# Designing a nanobody against ribosomal protein bL21

The target is bL21, a protein of the large subunit of the bacterial ribosome.

Target sequence: MYAIVEIAGQQFKIEKGRYIYTHRLSGEVDAALASDQVKVLLVDNAGTITVGAPTVTGATVSATILEHLKGEKVIVFKKKRRKGYKKKNGHRQYLTKLQINDITI

Starting nanobody: EVQLVESGGGLVQAGGSLRLSCAASGFLSDEYITGWYRQAPGKQRVVVASITSSGRTNYANSVKGRFTISRDNAKNTVYLQMNSLKPEDTAVYYCARWDIDGNRVPTSWGQGTQVTVSS

In silico complex, binder last:
Amino acid sequence: MYAIVEIAGQQFKIEKGRYIYTHRLSGEVDAALASDQVKVLLVDNAGTITVGAPTVTGATVSATILEHLKGEKVIVFKKKRRKGYKKKNGHRQYLTKLQINDITI
Amino acid sequence: EVQLVESGGGLVQAGGSLRLSCAASGFLSDEYITGWYRQAPGKQRVVVASITSSGRTNYANSVKGRFTISRDNAKNTVYLQMNSLKPEDTAVYYCARWDIDGNRVPTSWGQGTQVTVSS
Repeated sequence: MYAIVEIAGQQFKIEKGRYIYTHRLSGEVDAALASDQVKVLLVDNAGTITVGAPTVTGATVSATILEHLKGEKVIVFKKKRRKGYKKKNGHRQYLTKLQINDITI
Repeated sequence: EVQLVESGGGLVQAGGSLRLSCAASGFLSDEYITGWYRQAPGKQRVVVASITSSGRTNYANSVKGRFTISRDNAKNTVYLQMNSLKPEDTAVYYCARWDIDGNRVPTSWGQGTQVTVSS
């Protein structure tokens, strides 16, 4: 069983017991993901697919915020043709790690 | 980036048939889902049918037995064959595609095609 969800403007495939990295969310570490922070767009329940219009009615996701972190900095110093790091922190992505606890239909 | 183009809409008398096409182009995943939606004036967009890359299909109860969704992977095109059309099938029909790429699922929508069923 998996779902396709929208969180922080991004679409993810999620499964119970897995975790994902989203754009930074406003909740505290160890808080539950608020119901208005997730839209369930599609659920595949053992091959029976329910597609939302725009969301799947009655579908919910239980998730926990595990940590907020800075993403990996990518390519900036190679773009400058030299080693010698130029920009600190300005080009890092701010992410939230979510534990997917359950998907209920 | 993925682009979807719907075609095949138009005006048809009740009891008639139309075939809608949704042609996909761009960076397509081998694993995907495509759905047909419709939106009647003043109503919310609702799902009509869906098909997966493996060929599994699902239909809204209101169209079962009348509509058939199919795919042609060689043409990257999904079709909706609509038979026994009724005035209540009048709507703008949209295709949507979910391209599954690991944990990320880029989602694309077409611009829609009008279907009008006269009584």

Numbering is sequential along each chain and follows no antibody scheme. All structures and outcomes here are model predictions, untested by experiment.

The site has two parts, both mostly strands. The binder's CDR3 makes backbone hydrogen bonds with target Q11 and K13 and lies against target I4 and F12. Its CDR1, CDR2 and framework cover a largely hydrophobic patch around target L42, I49 and V51. Each mutant is made from, and compared with, the parent sequence, meaning the best design so far.

## CDR2 and the CDR3 strand pairing

The first mutant carries T52Q and G102E. Predicted verdict: a loss. Binder T52 in CDR2 rests on target I49, while G102 in CDR3 grazes target K13. The mutant cannot be placed reliably, so there is no evidence that the glutamate pairs with that lysine, and either mutation could be responsible.

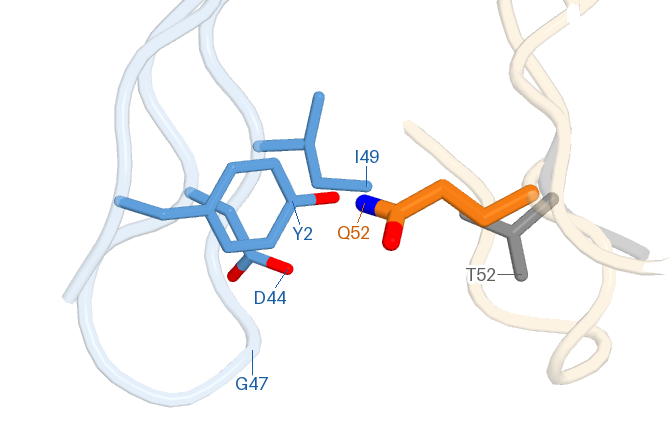
T52Q overlaid on the parent pose near target Y2, D44, G47 and I49, with the old side chain gray, the new one orange and target residues blue. The close-ups each come from a single predicted structure, whose polar contacts are dashed; the description keeps to bonds found in a majority of the models.

Modeling suggests that with G102P and N103G the binder loses affinity. In the parent, the backbone of N103 hydrogen-bonds to that of target K13; the mutant has no dependable pose. A rigid proline followed by a flexible glycine may change the loop shape that presents this bond.

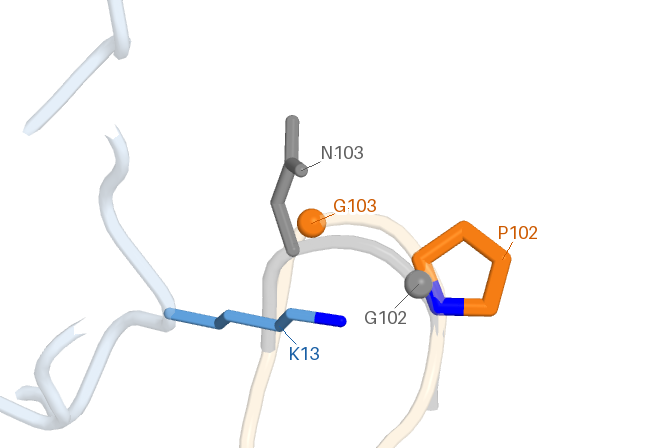
G102P and N103G beside target K13.

Against the parent sequence, V105L likely loses on predicted binding. Binder V105 sits among target I4, F12 and K13 and pairs its backbone with target Q11. With leucine, the binding geometry becomes uncertain. Both residues are hydrophobic, so shape is the plausible cause: valine is shorter, and its β-branch favors an extended backbone.

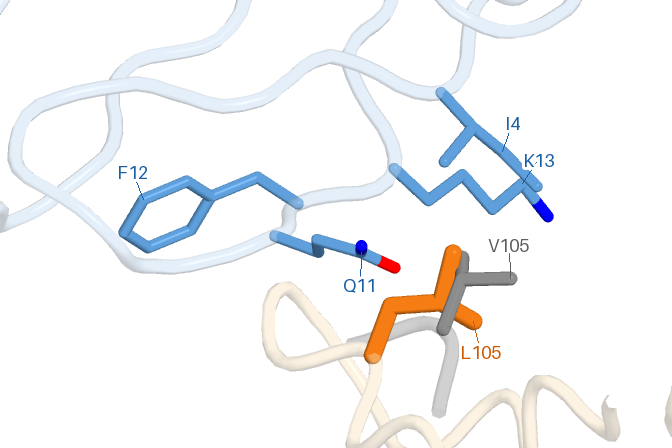
V105L among target I4, Q11, F12 and K13.

Were the binder to take on T34V and T52S, the expected result would be weaker binding. Binder T34 has no steady contact with the target, and serine removes a methyl group from the residue facing target I49. Without a trustworthy model of the complex, an effect within the nanobody cannot be separated from one at the interface.

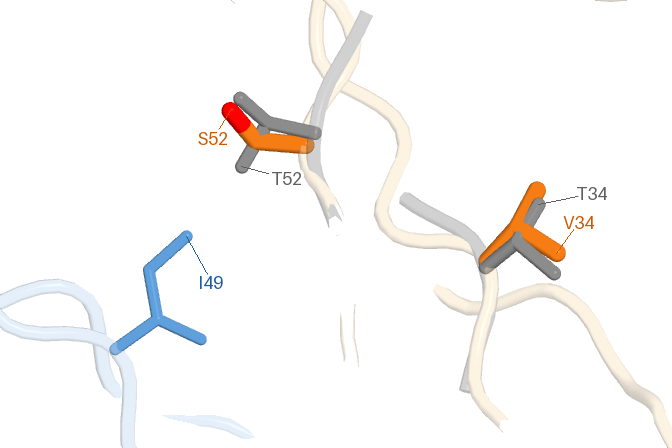
T34V and T52S overlaid on the parent pose, with target I49.

Summary for T52W: a predicted setback. Tryptophan offers target I49 far more hydrophobic surface than threonine does, yet no convincing pose emerges. The ring may be too bulky for this spot.

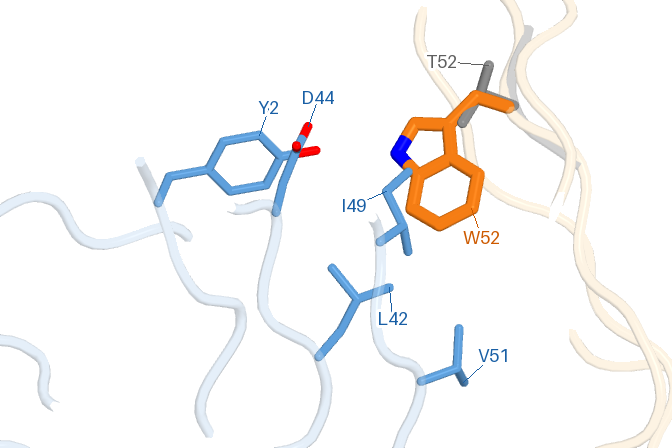
T52W overlaid on the parent pose near target L42, D44, I49 and V51.

The next mutant combines T52R, R56Y, N58F and V105M. Computed verdict: a loss. In the parent, T52 and N58 lie against target I49, R56 hydrogen-bonds to the backbone of target G47, and V105 meets target I4 and F12. Both parts of the interface change at once, and the uncertain placement leaves the cause open.

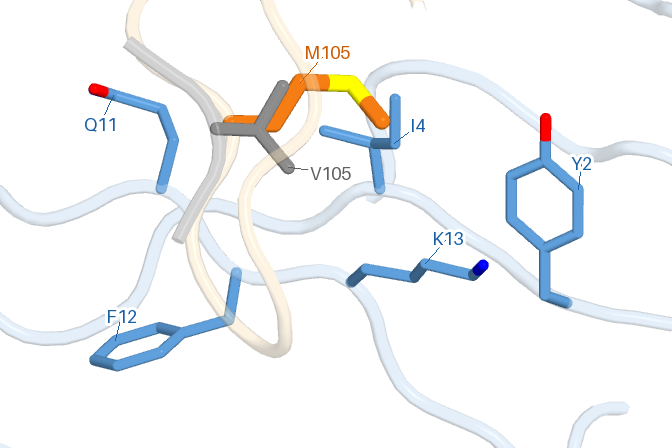
V105M overlaid on the parent pose near target I4, Q11, F12 and K13.

## CDR1 at the hydrophobic patch

Modeling suggests that I33T lowers the binder's affinity. Binder I33 leans on target L42, whereas the threonine mutant has no well-defined position on the target. Threonine keeps the β-branch but is smaller and carries a hydroxyl, which probably makes it a poorer partner for leucine.

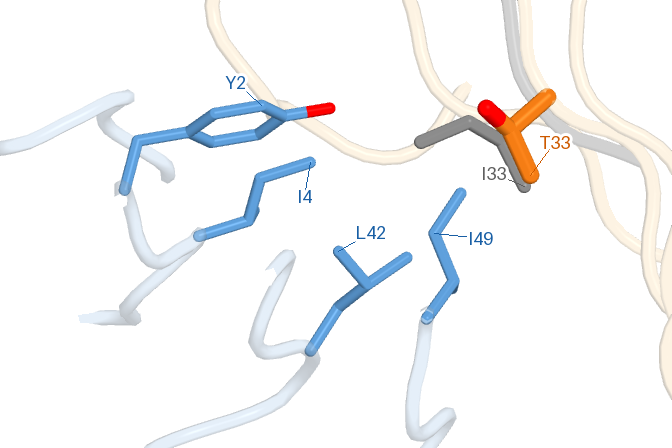
I33T overlaid on the parent pose near target Y2, I4, L42 and I49.

## Along CDR3

Against the parent sequence, still the starting design, N103D with P106F is predicted to win on binding by a wide margin. Binder D103 keeps the backbone bond to target K13 and adds contact with target I20. F106 only brushes target Q11, where proline made no steady contact.

More happens at the neighbors. Binder R104 now lies against target Q10 and hydrogen-bonds to the backbone of target Q11, and binder T107 also bonds to Q11. This suggests that the whole loop seats better along the strand, though neither mutation can be credited alone. Both are carried forward.

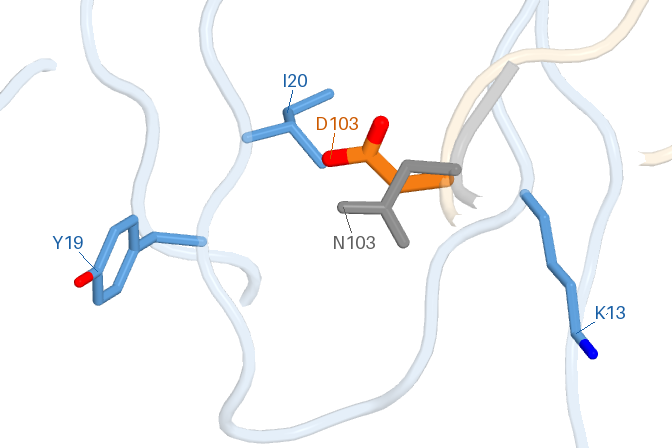
N103D near target K13, Y19 and I20.

Were the binder to take on W98H, the result would be an improvement in modeled binding. Binder W98 presses against target I4 and V51, while histidine only skims target I4 and Q11. The contacts do not explain the gain, though a smaller ring might let neighboring residues settle. H98 joins the parent sequence.

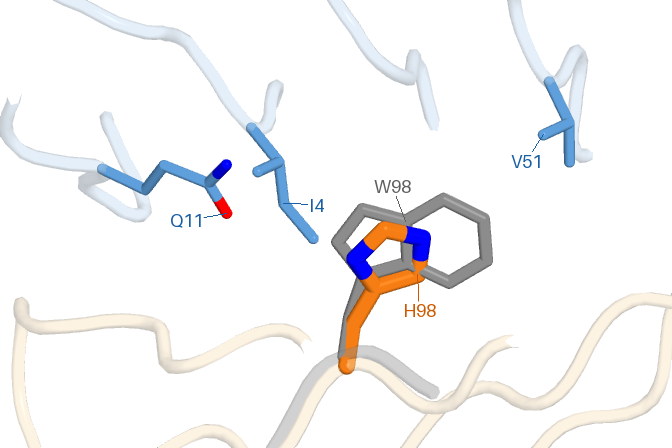
W98H near target I4, Q11 and V51.

Summary for G102Y: a neutral change in predicted binding. Like glycine, tyrosine makes only glancing contact with target K13, so the added ring apparently finds little to rest on. The parent keeps G102.

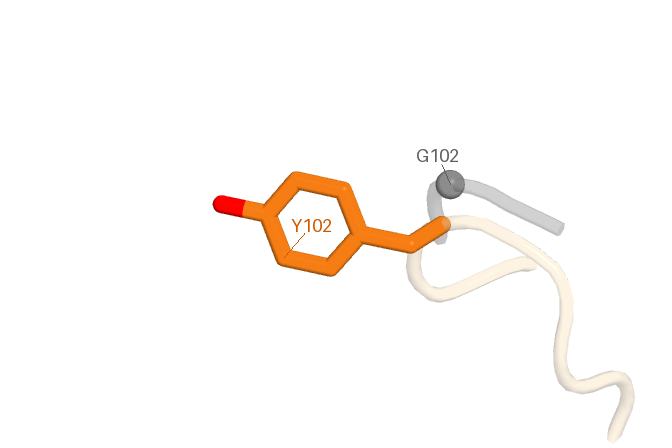
G102Y, with no target residue close enough to be drawn.

## CDR2 and CDR3 across the site

R56L, N58I, R104W and V105Y come as one mutant. Predicted verdict: a large loss. In the parent, R56, N58 and R104 hydrogen-bond to the target backbone at G47, I49 and Q11, respectively. The mutant cannot be positioned with confidence. Its more hydrophobic side chains may forfeit those bonds, and tyrosine may overfill the space that binder V105 occupies beside target F12.

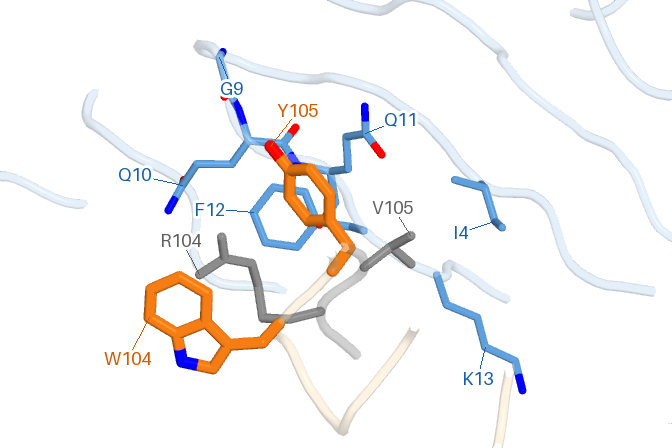
R104W and V105Y overlaid on the parent pose near target I4, Q10, Q11, F12 and K13.

Modeling suggests that with S50R, R56Y, R104Q and V105I, affinity falls sharply. Binder S50, which lightly touches target I49 and V51, becomes long and charged. The arginines that bond to target G47 and Q11 are both replaced, and V105 grows by one carbon. No reliable pose shows which change matters most, but both heavy losses so far alter binder positions 56, 104 and 105.

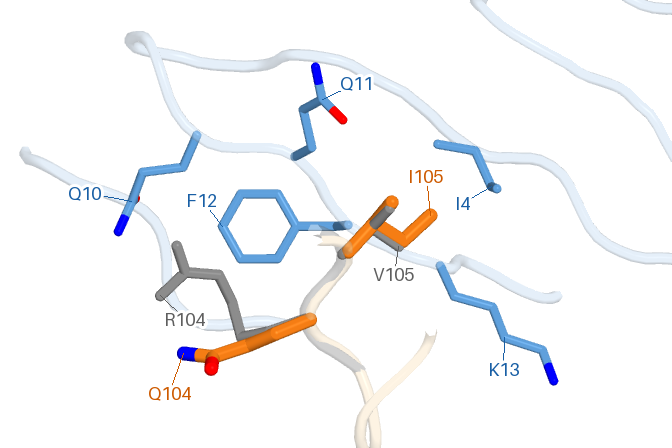
R104Q and V105I overlaid on the parent pose near target I4, Q10, Q11, F12 and K13.

Against the parent sequence, N58M likely ties on computed binding. Binder N58 both touches target I49 and hydrogen-bonds to its backbone, while methionine keeps only the packing. Either that bond is worth little or the nonpolar contact compensates. N58 stays.

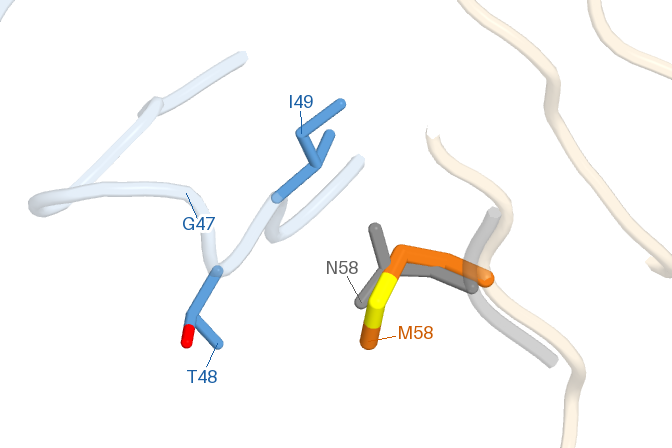
N58M beside target G47, T48 and I49.

Were the binder to take on T52F and D103N, binding would be expected to weaken. Binder F52 rests on target I49 as threonine does. N103 keeps the backbone bond to target K13 and touches target I20, which D103 no longer does in this parent. These contacts do not account for the loss; bulk at 52 and the missing charge at 103 are both candidates.

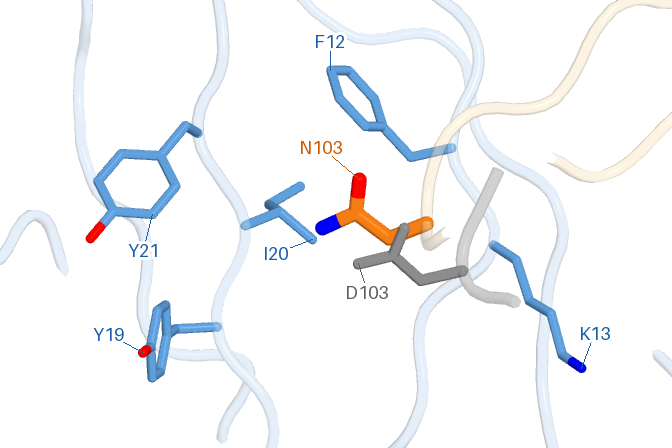
D103N near target F12, K13, Y19, I20 and Y21.

## CDR1 and the base of CDR3

Summary for L28I, I33V, S54G and H98F: no clear change in predicted binding. Binder positions 28 and 54 make no steady target contact before or after. V33 keeps target L42 and adds I49, and framework Y37 gains contact with target A53. F98 packs against target I4, L41, L42 and V51, where histidine only grazes I4 and Q11. The extra hydrophobic contact brings no net benefit, and the parent stands.

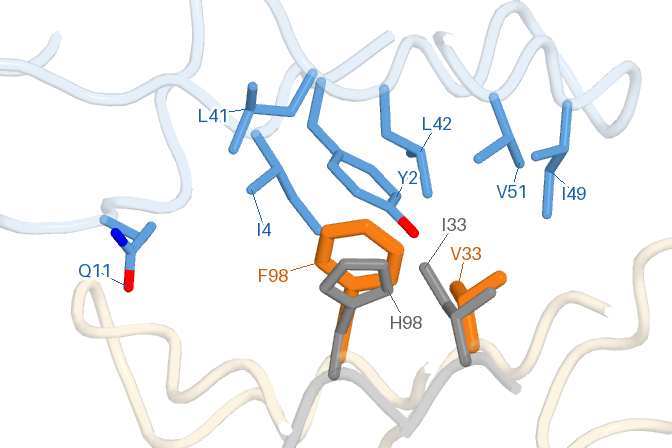
I33V and H98F among target I4, L41, L42, I49 and V51.

Another mutant carries L28I, E31D, I33V and T52S. Computed verdict: a gain. Binder V33 again spans target L42 and I49, while I28 still has no steady contact. The shorter D31 gives up the salt bridge from E31 to target K13, and S52 retains only a light touch on target I49.

Elsewhere, binder Y37 gains target A53 and I100 gains target Y2, while V47 loses target V51. Smaller side chains may let the binder settle differently, but no single mutation is isolated. All four enter the parent sequence.

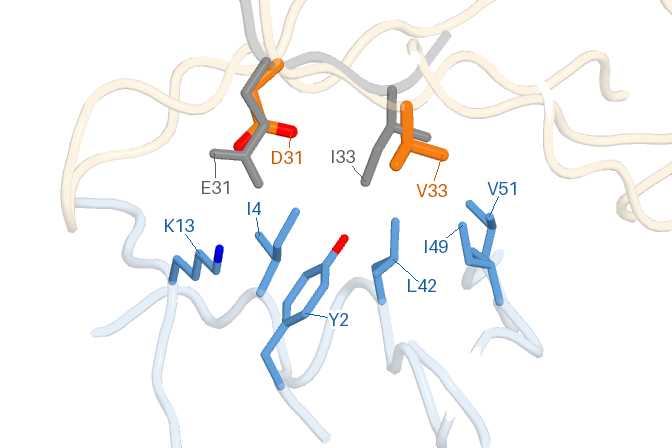
E31D and I33V with target Y2, K13, L42 and I49.

## The CDR3 face and the CDR2 rim

Modeling suggests that H98F with D103N costs the binder affinity. Binder H98 now rests on target I4, and phenylalanine extends that to target L41, L42 and V51. N103 preserves the backbone bond to target K13, and binder N58 gains packing against target I49. The contacts again leave the loss unexplained. Both mutants that restore N103 fare worse, which points toward a preference for aspartate without proving it.

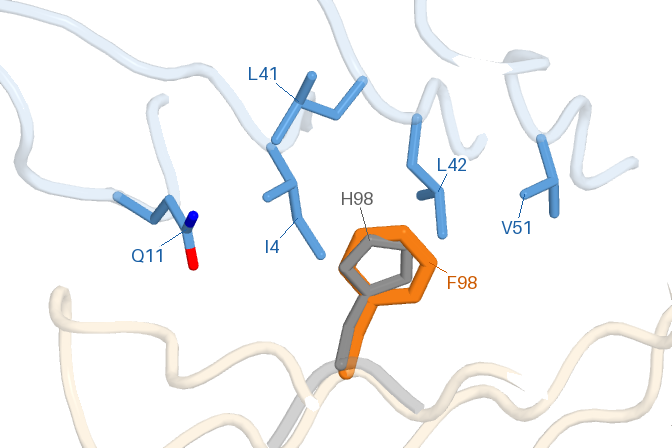
H98F near target I4, Q11, L41, L42 and V51.

Against the parent sequence, the combination of R56V, I100L, V105N and T107F is predicted to lose heavily on binding. In the parent, R56 forms a salt bridge with target D44 and bonds to G47, I100 and V105 cover target I4, and T107 bonds to target Q11.

The mutant adopts a different pose. Its N105 hydrogen-bonds to target Y19 and Q99, and F107 lies on target S62, N101 and D102. V56 merely brushes target E28 and V29, as L100 does target L66. Replacing several anchors together probably leaves too little to hold the original site.

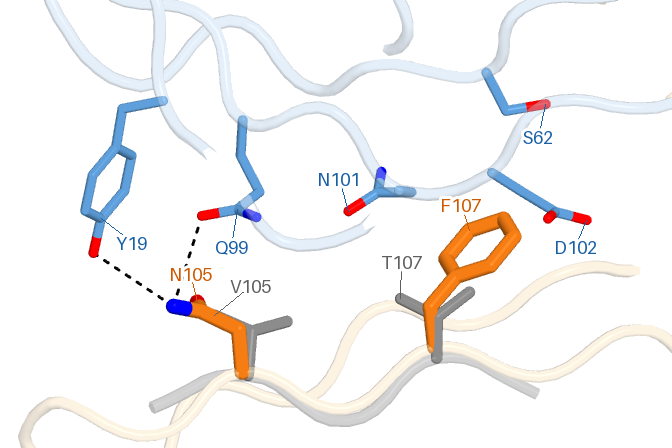
V105N and T107F near target Y19, S62, Q99, N101 and D102, with the parent binder overlaid on the mutant's pose.

Were the binder to take on I100A, the result would be a loss of modeled binding. Binder I100 packs against target Y2, I4 and K13, whereas alanine scarcely reaches K13. Binder N58 gains contact with target I49, but apparently too little to offset the lost hydrophobic cover. The parent keeps I100.

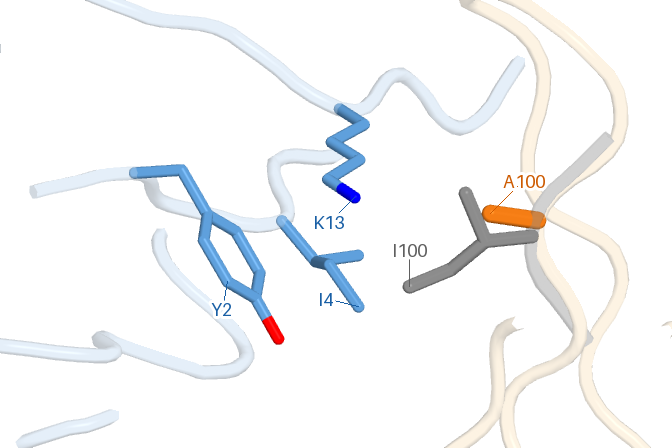
I100A near target Y2, I4 and K13.

## The whole interface

The best design carries L28I, E31D, I33V, T52S, W98H, N103D and P106F. It is predicted to bind far better than the starting nanobody, and its interface is modeled with confidence.

Final sequence: EVQLVESGGGLVQAGGSLRLSCAASGFISDDYVTGWYRQAPGKQRVVVASISSSGRTNYANSVKGRFTISRDNAKNTVYLQMNSLKPEDTAVYYCARHDIDGDRVFTSWGQGTQVTVSS

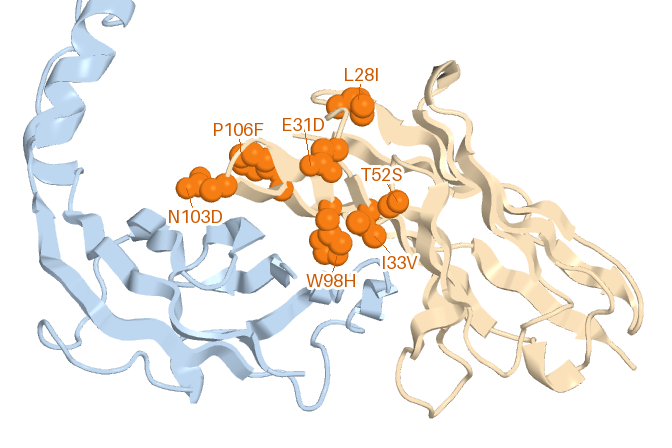
The final complex, with the target pale blue, the binder pale orange and side chains that differ from the start as orange spheres.

The predictions favor a CDR3 that runs along the target strand from Q10 to K13, with backbone bonds from binder positions 103 and 105 and further hydrogen bonds from R104 and T107. Compact valine at 105 and isoleucine at 100 cover the surface around target I4. Histidine is preferred to tryptophan at 98, and D103 and F106 are favored as a pair.

At the hydrophobic patch, the favored binder has a nonpolar, branched residue at 33 against target L42 and I49, a small residue at 52, and framework Y37 and V47 over the region of target V51 and A53. At the rim, binder R56 supplies a positive charge for target D44 and a hydrogen bond for the backbone of target G47, although it is never mutated alone.

The predictions argue against enlarging binder residues 52 or 105, putting threonine at 33, trimming 100 to alanine, or replacing several hydrogen-bonding anchors together. Extra hydrophobic contact alone, as with phenylalanine at 98, is an unreliable guide to better predicted binding.